Side-chain replacements in a minibinder against a MOSC domain-containing protein

The target is a bacterial MOSC domain-containing protein.

Target sequence: MSTAILNKIYIYPEKDAPCKELEVCEALAESGLTGDRRRSRRRSVTLLSSEVWADTIAGLGIDLSPVTRRANLLVSGVDLQAAVGRRLQVGEVVLKVWGETEPCQKMDDKFQGLQQALAPEMRGGVCAEVEQQGRFRVGDEILLVEPA

Starting binder sequence: MKIIFTVDNEEKMNKEDYEKIAKASKKIARELSWEAKYFEEEGLEVLSEIKDEDYLVAIVKAPSGKIYRVDVSTNPNGDDPNRVYVDIYEVKQ

All structures and effects on binding described here come from a predictive model, and none is a laboratory measurement.

The first step puts tryptophan in place of Asp54, in a binder loop, and the result is about level by the score with the parent, meaning the best design so far. Aspartate forms a salt bridge with target Arg37, whereas tryptophan rests against target Lys15. Either the new packing makes up for the lost charge pair or neither matters much. The starting design remains the parent.

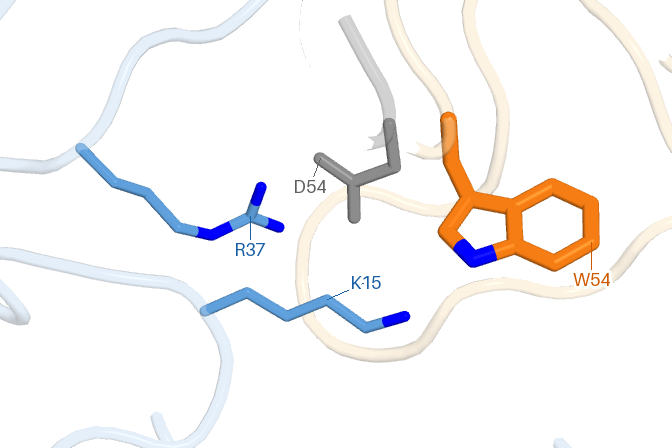
Tryptophan (orange) in place of binder Asp54 (gray), with target Lys15 and Arg37 in blue. The close-ups each come from a single predicted structure, whose polar contacts are dashed; the discussion ignores those that don't recur across predictions.

Glutamine in place of Pro76, in another binder loop, also makes no appreciable difference. Proline lies against target Arg43, Thr46 and Thr101, and its backbone hydrogen-bonds to target Arg37 and Arg39. Glutamine touches target Ser44 and Thr46 and bonds to the Ser44 backbone. Binder Asn77 loses its contacts with target Thr46 and Thr101, while binder Asp52 gains a salt bridge to target Arg37. The exchanges appear to cancel, and proline stays.

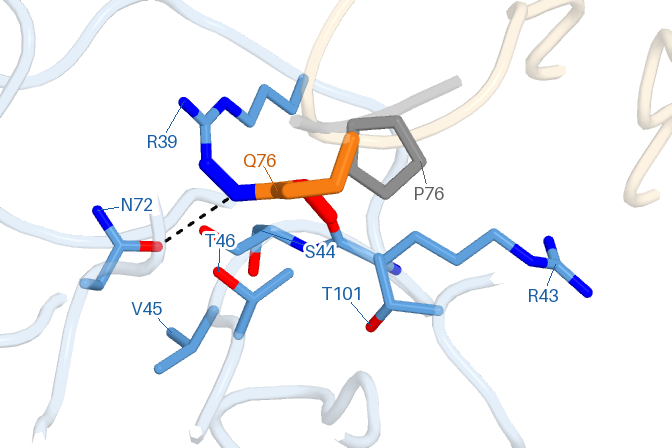
Glutamine in place of binder Pro76, with target residues including Arg43, Ser44, Thr46 and Thr101.

The next step combines threonine in place of Ile50 with asparagine in place of Asp87, and the pair is far inferior by the score. In the parent, Ile50 on the second strand leans on target Arg38, and Asp87 on the fifth forms salt bridges with target Arg42 and Arg43. The variant cannot be placed reliably on the target, so its contacts are unknown. Removing a negative charge beside these arginines is a plausible cause, but this step cannot separate the replacements. Both are dropped.

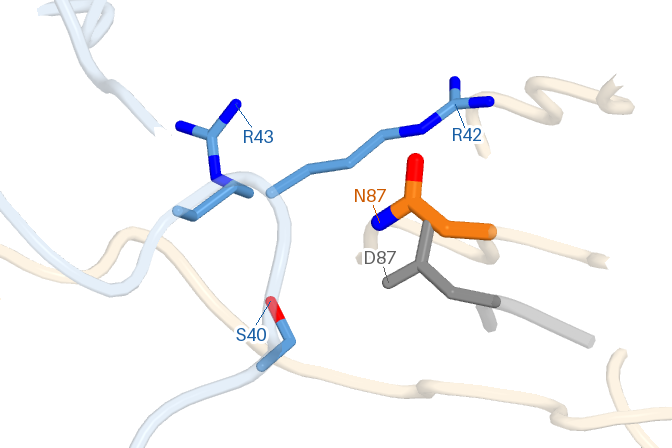
Asparagine in place of binder Asp87, with target Ser40, Arg42 and Arg43.

With glutamine in place of Asp71, on the binder's fourth strand, the design is again far inferior by the score. Aspartate sits against target Ser40 and hydrogen-bonds to the backbone of target Arg41. Glutamine yields no trustworthy arrangement of the complex. It is longer and uncharged, which suggests that this close approach to the target backbone needs a short acidic group. Asp71 is retained.

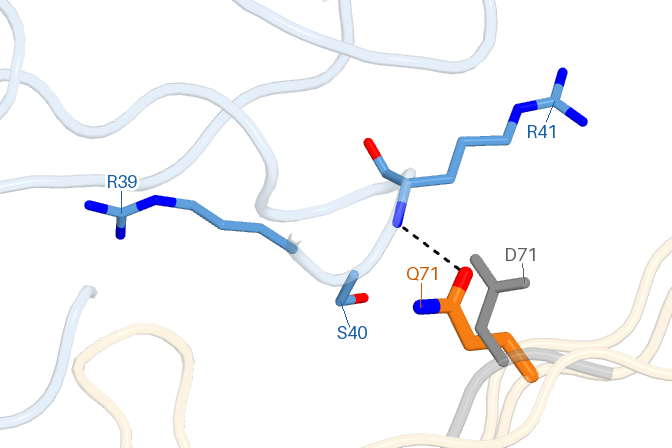
Glutamine in place of binder Asp71, with target Arg39, Ser40 and Arg41.

Tyrosine in place of Asp54 roughly ties with the parent. Like tryptophan at this loop position, it gives up the salt bridge to target Arg37 and lies against target Lys15. Binder Asp79 also picks up a salt bridge to target Lys106. Position 54 seems to accept either an acid or an aromatic ring, and the parent is unchanged.

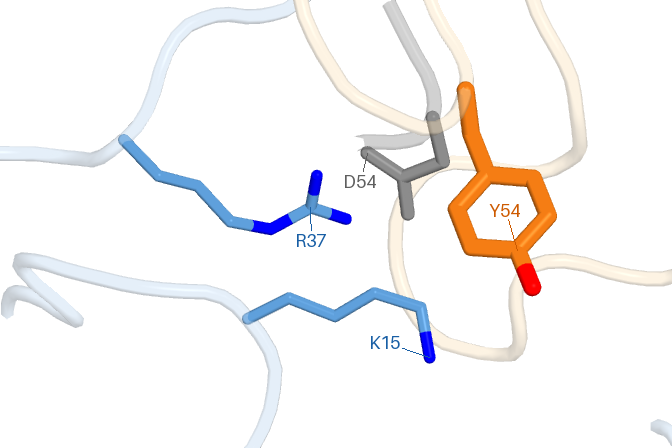
Tyrosine in place of binder Asp54, with target Lys15 and Arg37.

Glutamate in place of Ile50 is neither superior nor inferior by the score to any clear degree. Contact at this strand position shifts from target Arg38 to Arg39, with which glutamate forms a salt bridge. Binder Asp52, Tyr55 and Arg69 gain polar contacts with target Arg37 or Arg39, but binder Tyr55 leaves target Arg38, and binder Pro76 loses its backbone hydrogen bonds. A new charge pair may bring no net benefit when its neighbors rearrange. Isoleucine stays.

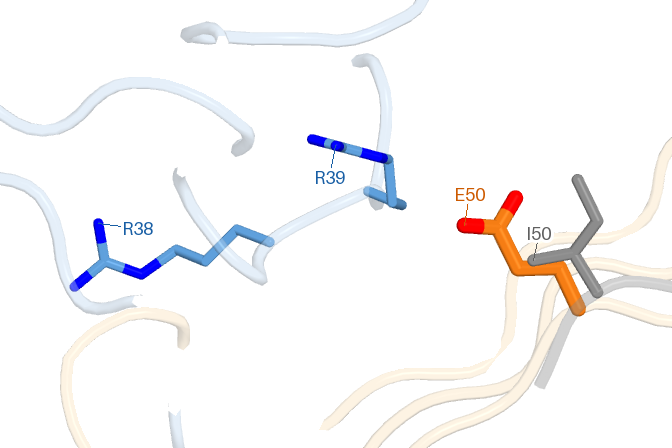
Glutamate in place of binder Ile50, with target Arg38 and Arg39.

Valine in place of Tyr55, on the binder's third strand, is far superior by the score. Tyrosine lies against target Arg38 and Arg39 and hydrogen-bonds to the Arg39 backbone. Valine touches the same arginines without that bond, so the contacts alone do not explain the gain. Its branched side chain generally suits a strand, and its smaller size may leave more room for the target loop. The Val55 design becomes the parent.

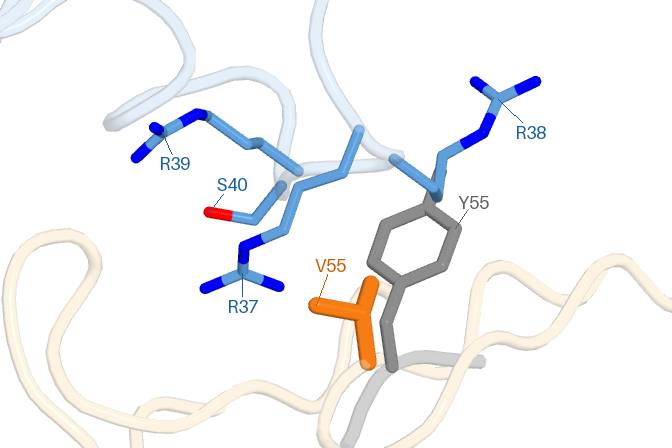
Valine in place of binder Tyr55, with target Arg37, Arg38, Arg39 and Ser40.

Against this new parent, threonine in place of Asp87 is far inferior by the score. Threonine still touches target Arg42 but cannot make aspartate's salt bridges to Arg42 and Arg43. Binder Thr6 loses contact with target Arg42, and a new salt bridge from binder Asp8 to that arginine does not rescue the design. Because this replacement is made alone, it gives firmer grounds to infer that position 87 needs a negative charge. It is discarded.

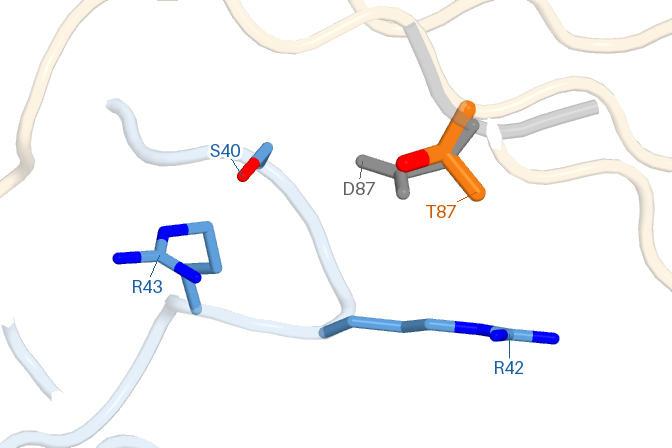
Threonine in place of binder Asp87, with target Ser40, Arg42 and Arg43.

Glutamate in place of Asp87 proves superior by the score. The longer acid stays against target Arg42 and exchanges aspartate's salt bridges for hydrogen bonds to target Ser40 and the backbones of target Arg41 and Arg42. Binder Asp8 pairs with target Arg42, while binder Glu53 loses a salt bridge to target Lys15. The extra methylene probably lets the carboxylate reach the loop's backbone while keeping negative charge among the arginines. Glu87 joins Val55 in the parent.

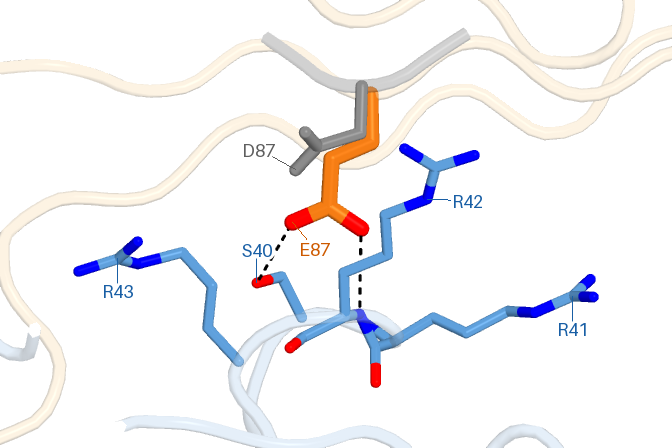
Glutamate in place of binder Asp87, with target Ser40, Arg41, Arg42 and Arg43.

Aspartate in place of Pro81 leaves the score about where it is. Neither residue makes a lasting contact with the target from this binder loop position, although nearby binder Asp79 comes to rest against target Cys104. Extra negative charge seems to do little without a partner, and proline is kept.

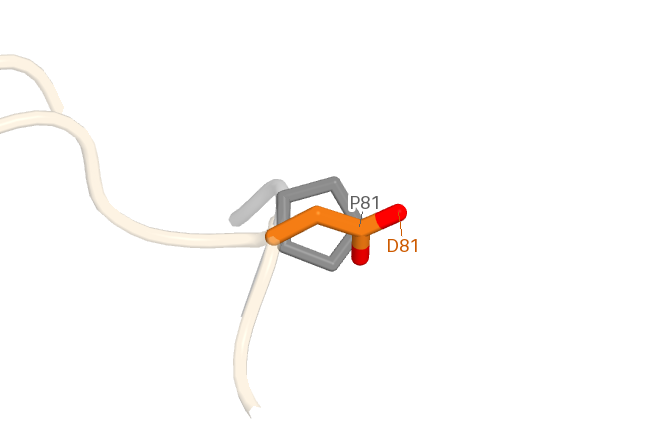
Aspartate in place of binder Pro81, with no target residue near enough to be drawn.

Arginine in place of Ser73, together with glutamate in place of Asp79, gives a design far inferior by the score. In the starting complex, Ser73 on the binder's fourth strand hydrogen-bonds to target Ser40, and Asp79 in the following loop pairs with target Lys15. The variant's position on the target is too uncertain to interpret. A bulky positive side chain facing an arginine-rich loop is a reasonable suspect, but the longer acid could also contribute. Neither is carried forward.

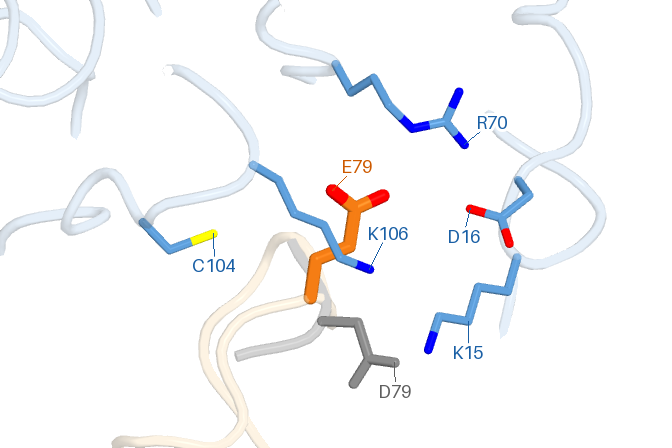
Glutamate in place of binder Asp79, with target Lys15, Asp16, Arg70, Cys104 and Lys106.

By the score, phenylalanine in place of Asp71 is far inferior to the parent. The ring touches target Ser40 and Arg41 but cannot reproduce aspartate's hydrogen bond to the Arg41 backbone. Neighboring binder Arg69 loses its contacts with target Glu30 and Arg41. Binder Glu53 and Pro76 gain hydrogen bonds, though Glu53 also nears the like charge of target Glu14. Both glutamine and phenylalanine are larger than aspartate and neutral, so size, charge or both may be responsible. Aspartate stays.

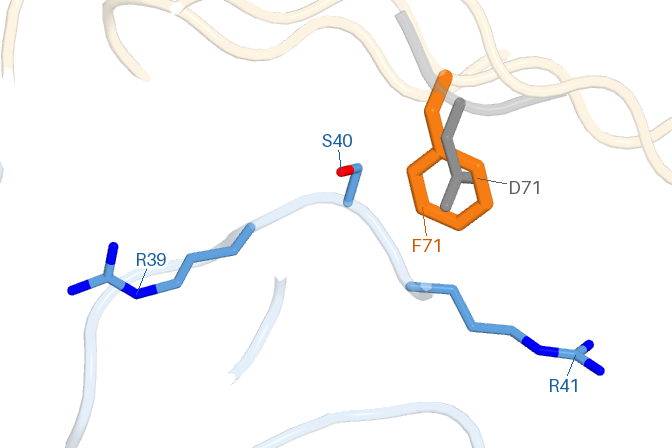
Phenylalanine in place of binder Asp71, with target Arg39, Ser40 and Arg41.

Tryptophan in place of Glu87 is likewise far inferior by the score. Glutamate hydrogen-bonds along target Ser40, Arg41 and Arg42, whereas the tryptophan variant has no dependable predicted placement. A large neutral ring presumably cannot substitute for the carboxylate, in keeping with the results for threonine and, less directly, asparagine. The parent keeps Glu87.

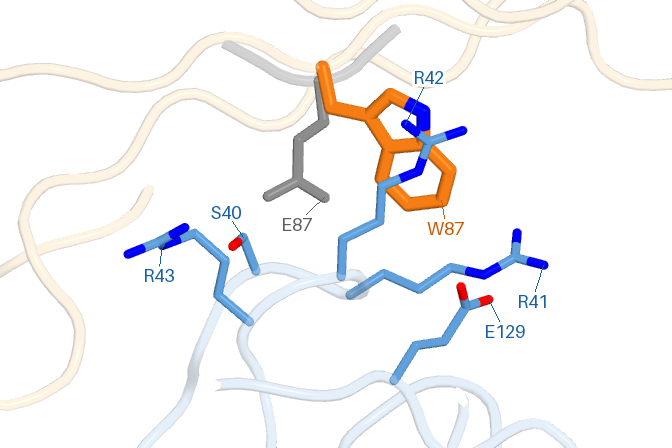
Tryptophan in place of binder Glu87, with target Ser40, Arg41, Arg42, Arg43 and Glu129.

When methionine in place of Ile50 accompanies isoleucine in place of Pro76, the result is inferior by the score. Methionine preserves the contact with target Arg38. Isoleucine at 76 still touches target Arg43 and Thr46, but it only rests against target Arg39, to which the proline backbone makes a hydrogen bond. Losing that bond or proline's rigidity may matter, although a cost from methionine cannot be excluded. Both replacements are set aside.

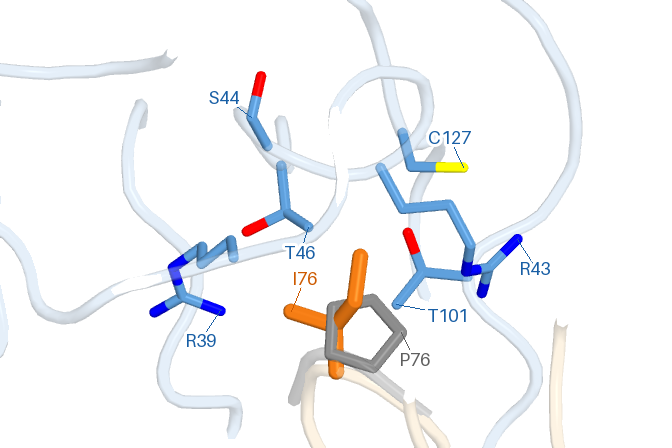
Isoleucine in place of binder Pro76, with target residues including Arg39, Arg43 and Thr46.

Histidine in place of Asn75 and aspartate in place of Gly78, in the same binder loop, are together superior by the score. Histidine keeps asparagine's hydrogen bond to the backbone of target Glu102. Glycine only grazes target Cys104 and Lys106, whereas aspartate forms salt bridges with target Arg37 and Arg70 and bonds through its backbone to Lys106, though it lies near negatively charged target Asp16. Elsewhere, binder Asp52 gains a hydrogen bond to the target Arg38 backbone, binder Asn77 shifts its packing from target Thr101 to Arg70, and binder Asp54 loses its salt bridge to target Arg37. The new charge pairs are a plausible explanation, but neither replacement is tested alone. Both are kept.

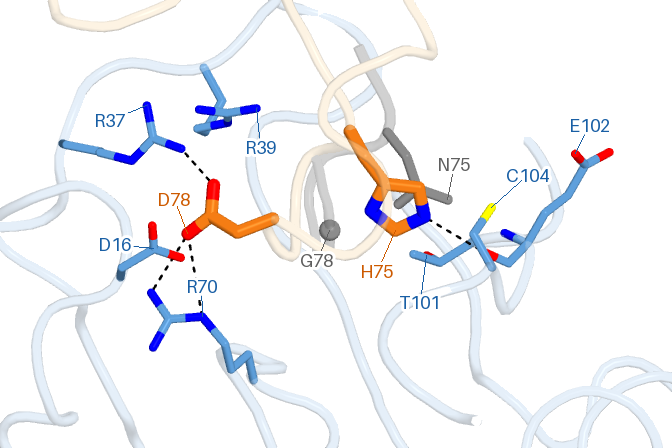
Histidine in place of binder Asn75 and aspartate in place of binder Gly78, with target residues including Asp16, Arg37, Arg70, Glu102 and Cys104.

The best design overall carries Val55, His75, Asp78 and Glu87. It is far superior to the starting design by the score, and its interface is predicted with confidence.

Final binder sequence: MKIIFTVDNEEKMNKEDYEKIAKASKKIARELSWEAKYFEEEGLEVLSEIKDEDVLVAIVKAPSGKIYRVDVSTHPNDDDPNRVYVEIYEVKQ

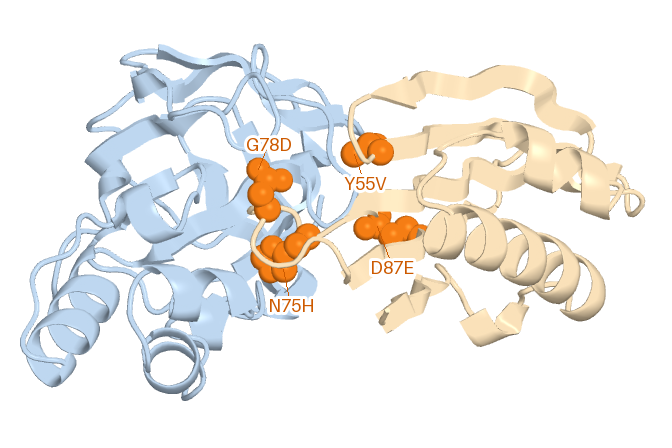
The final complex, with the target in pale blue, the binder in pale orange and the side chains that differ from the start as orange spheres.

The predictions favor a binder that meets the target's arginine-rich loop, Arg37 to Arg43, with precisely placed acids. On the binder's strands, they favor aspartate at 71 and glutamate at 87, both bonded to the target backbone, and Glu87 also pairs with target Arg43 in the final model. Compact valine is preferred to tyrosine at 55, against target Arg38 and Arg39. In the binder's loop, His75 and Asp78 are favored as a pair, while Pro76 and Asn77 lie against target Thr46.

Binder positions 54 and 81 tolerate the replacements tried, as do 50 with glutamate and 76 with glutamine. For predicted binding, the clearest things to avoid are a neutral residue at 87 and a larger neutral one at 71. Arginine at 73 and isoleucine at 76 also call for caution, though each is seen only alongside another replacement.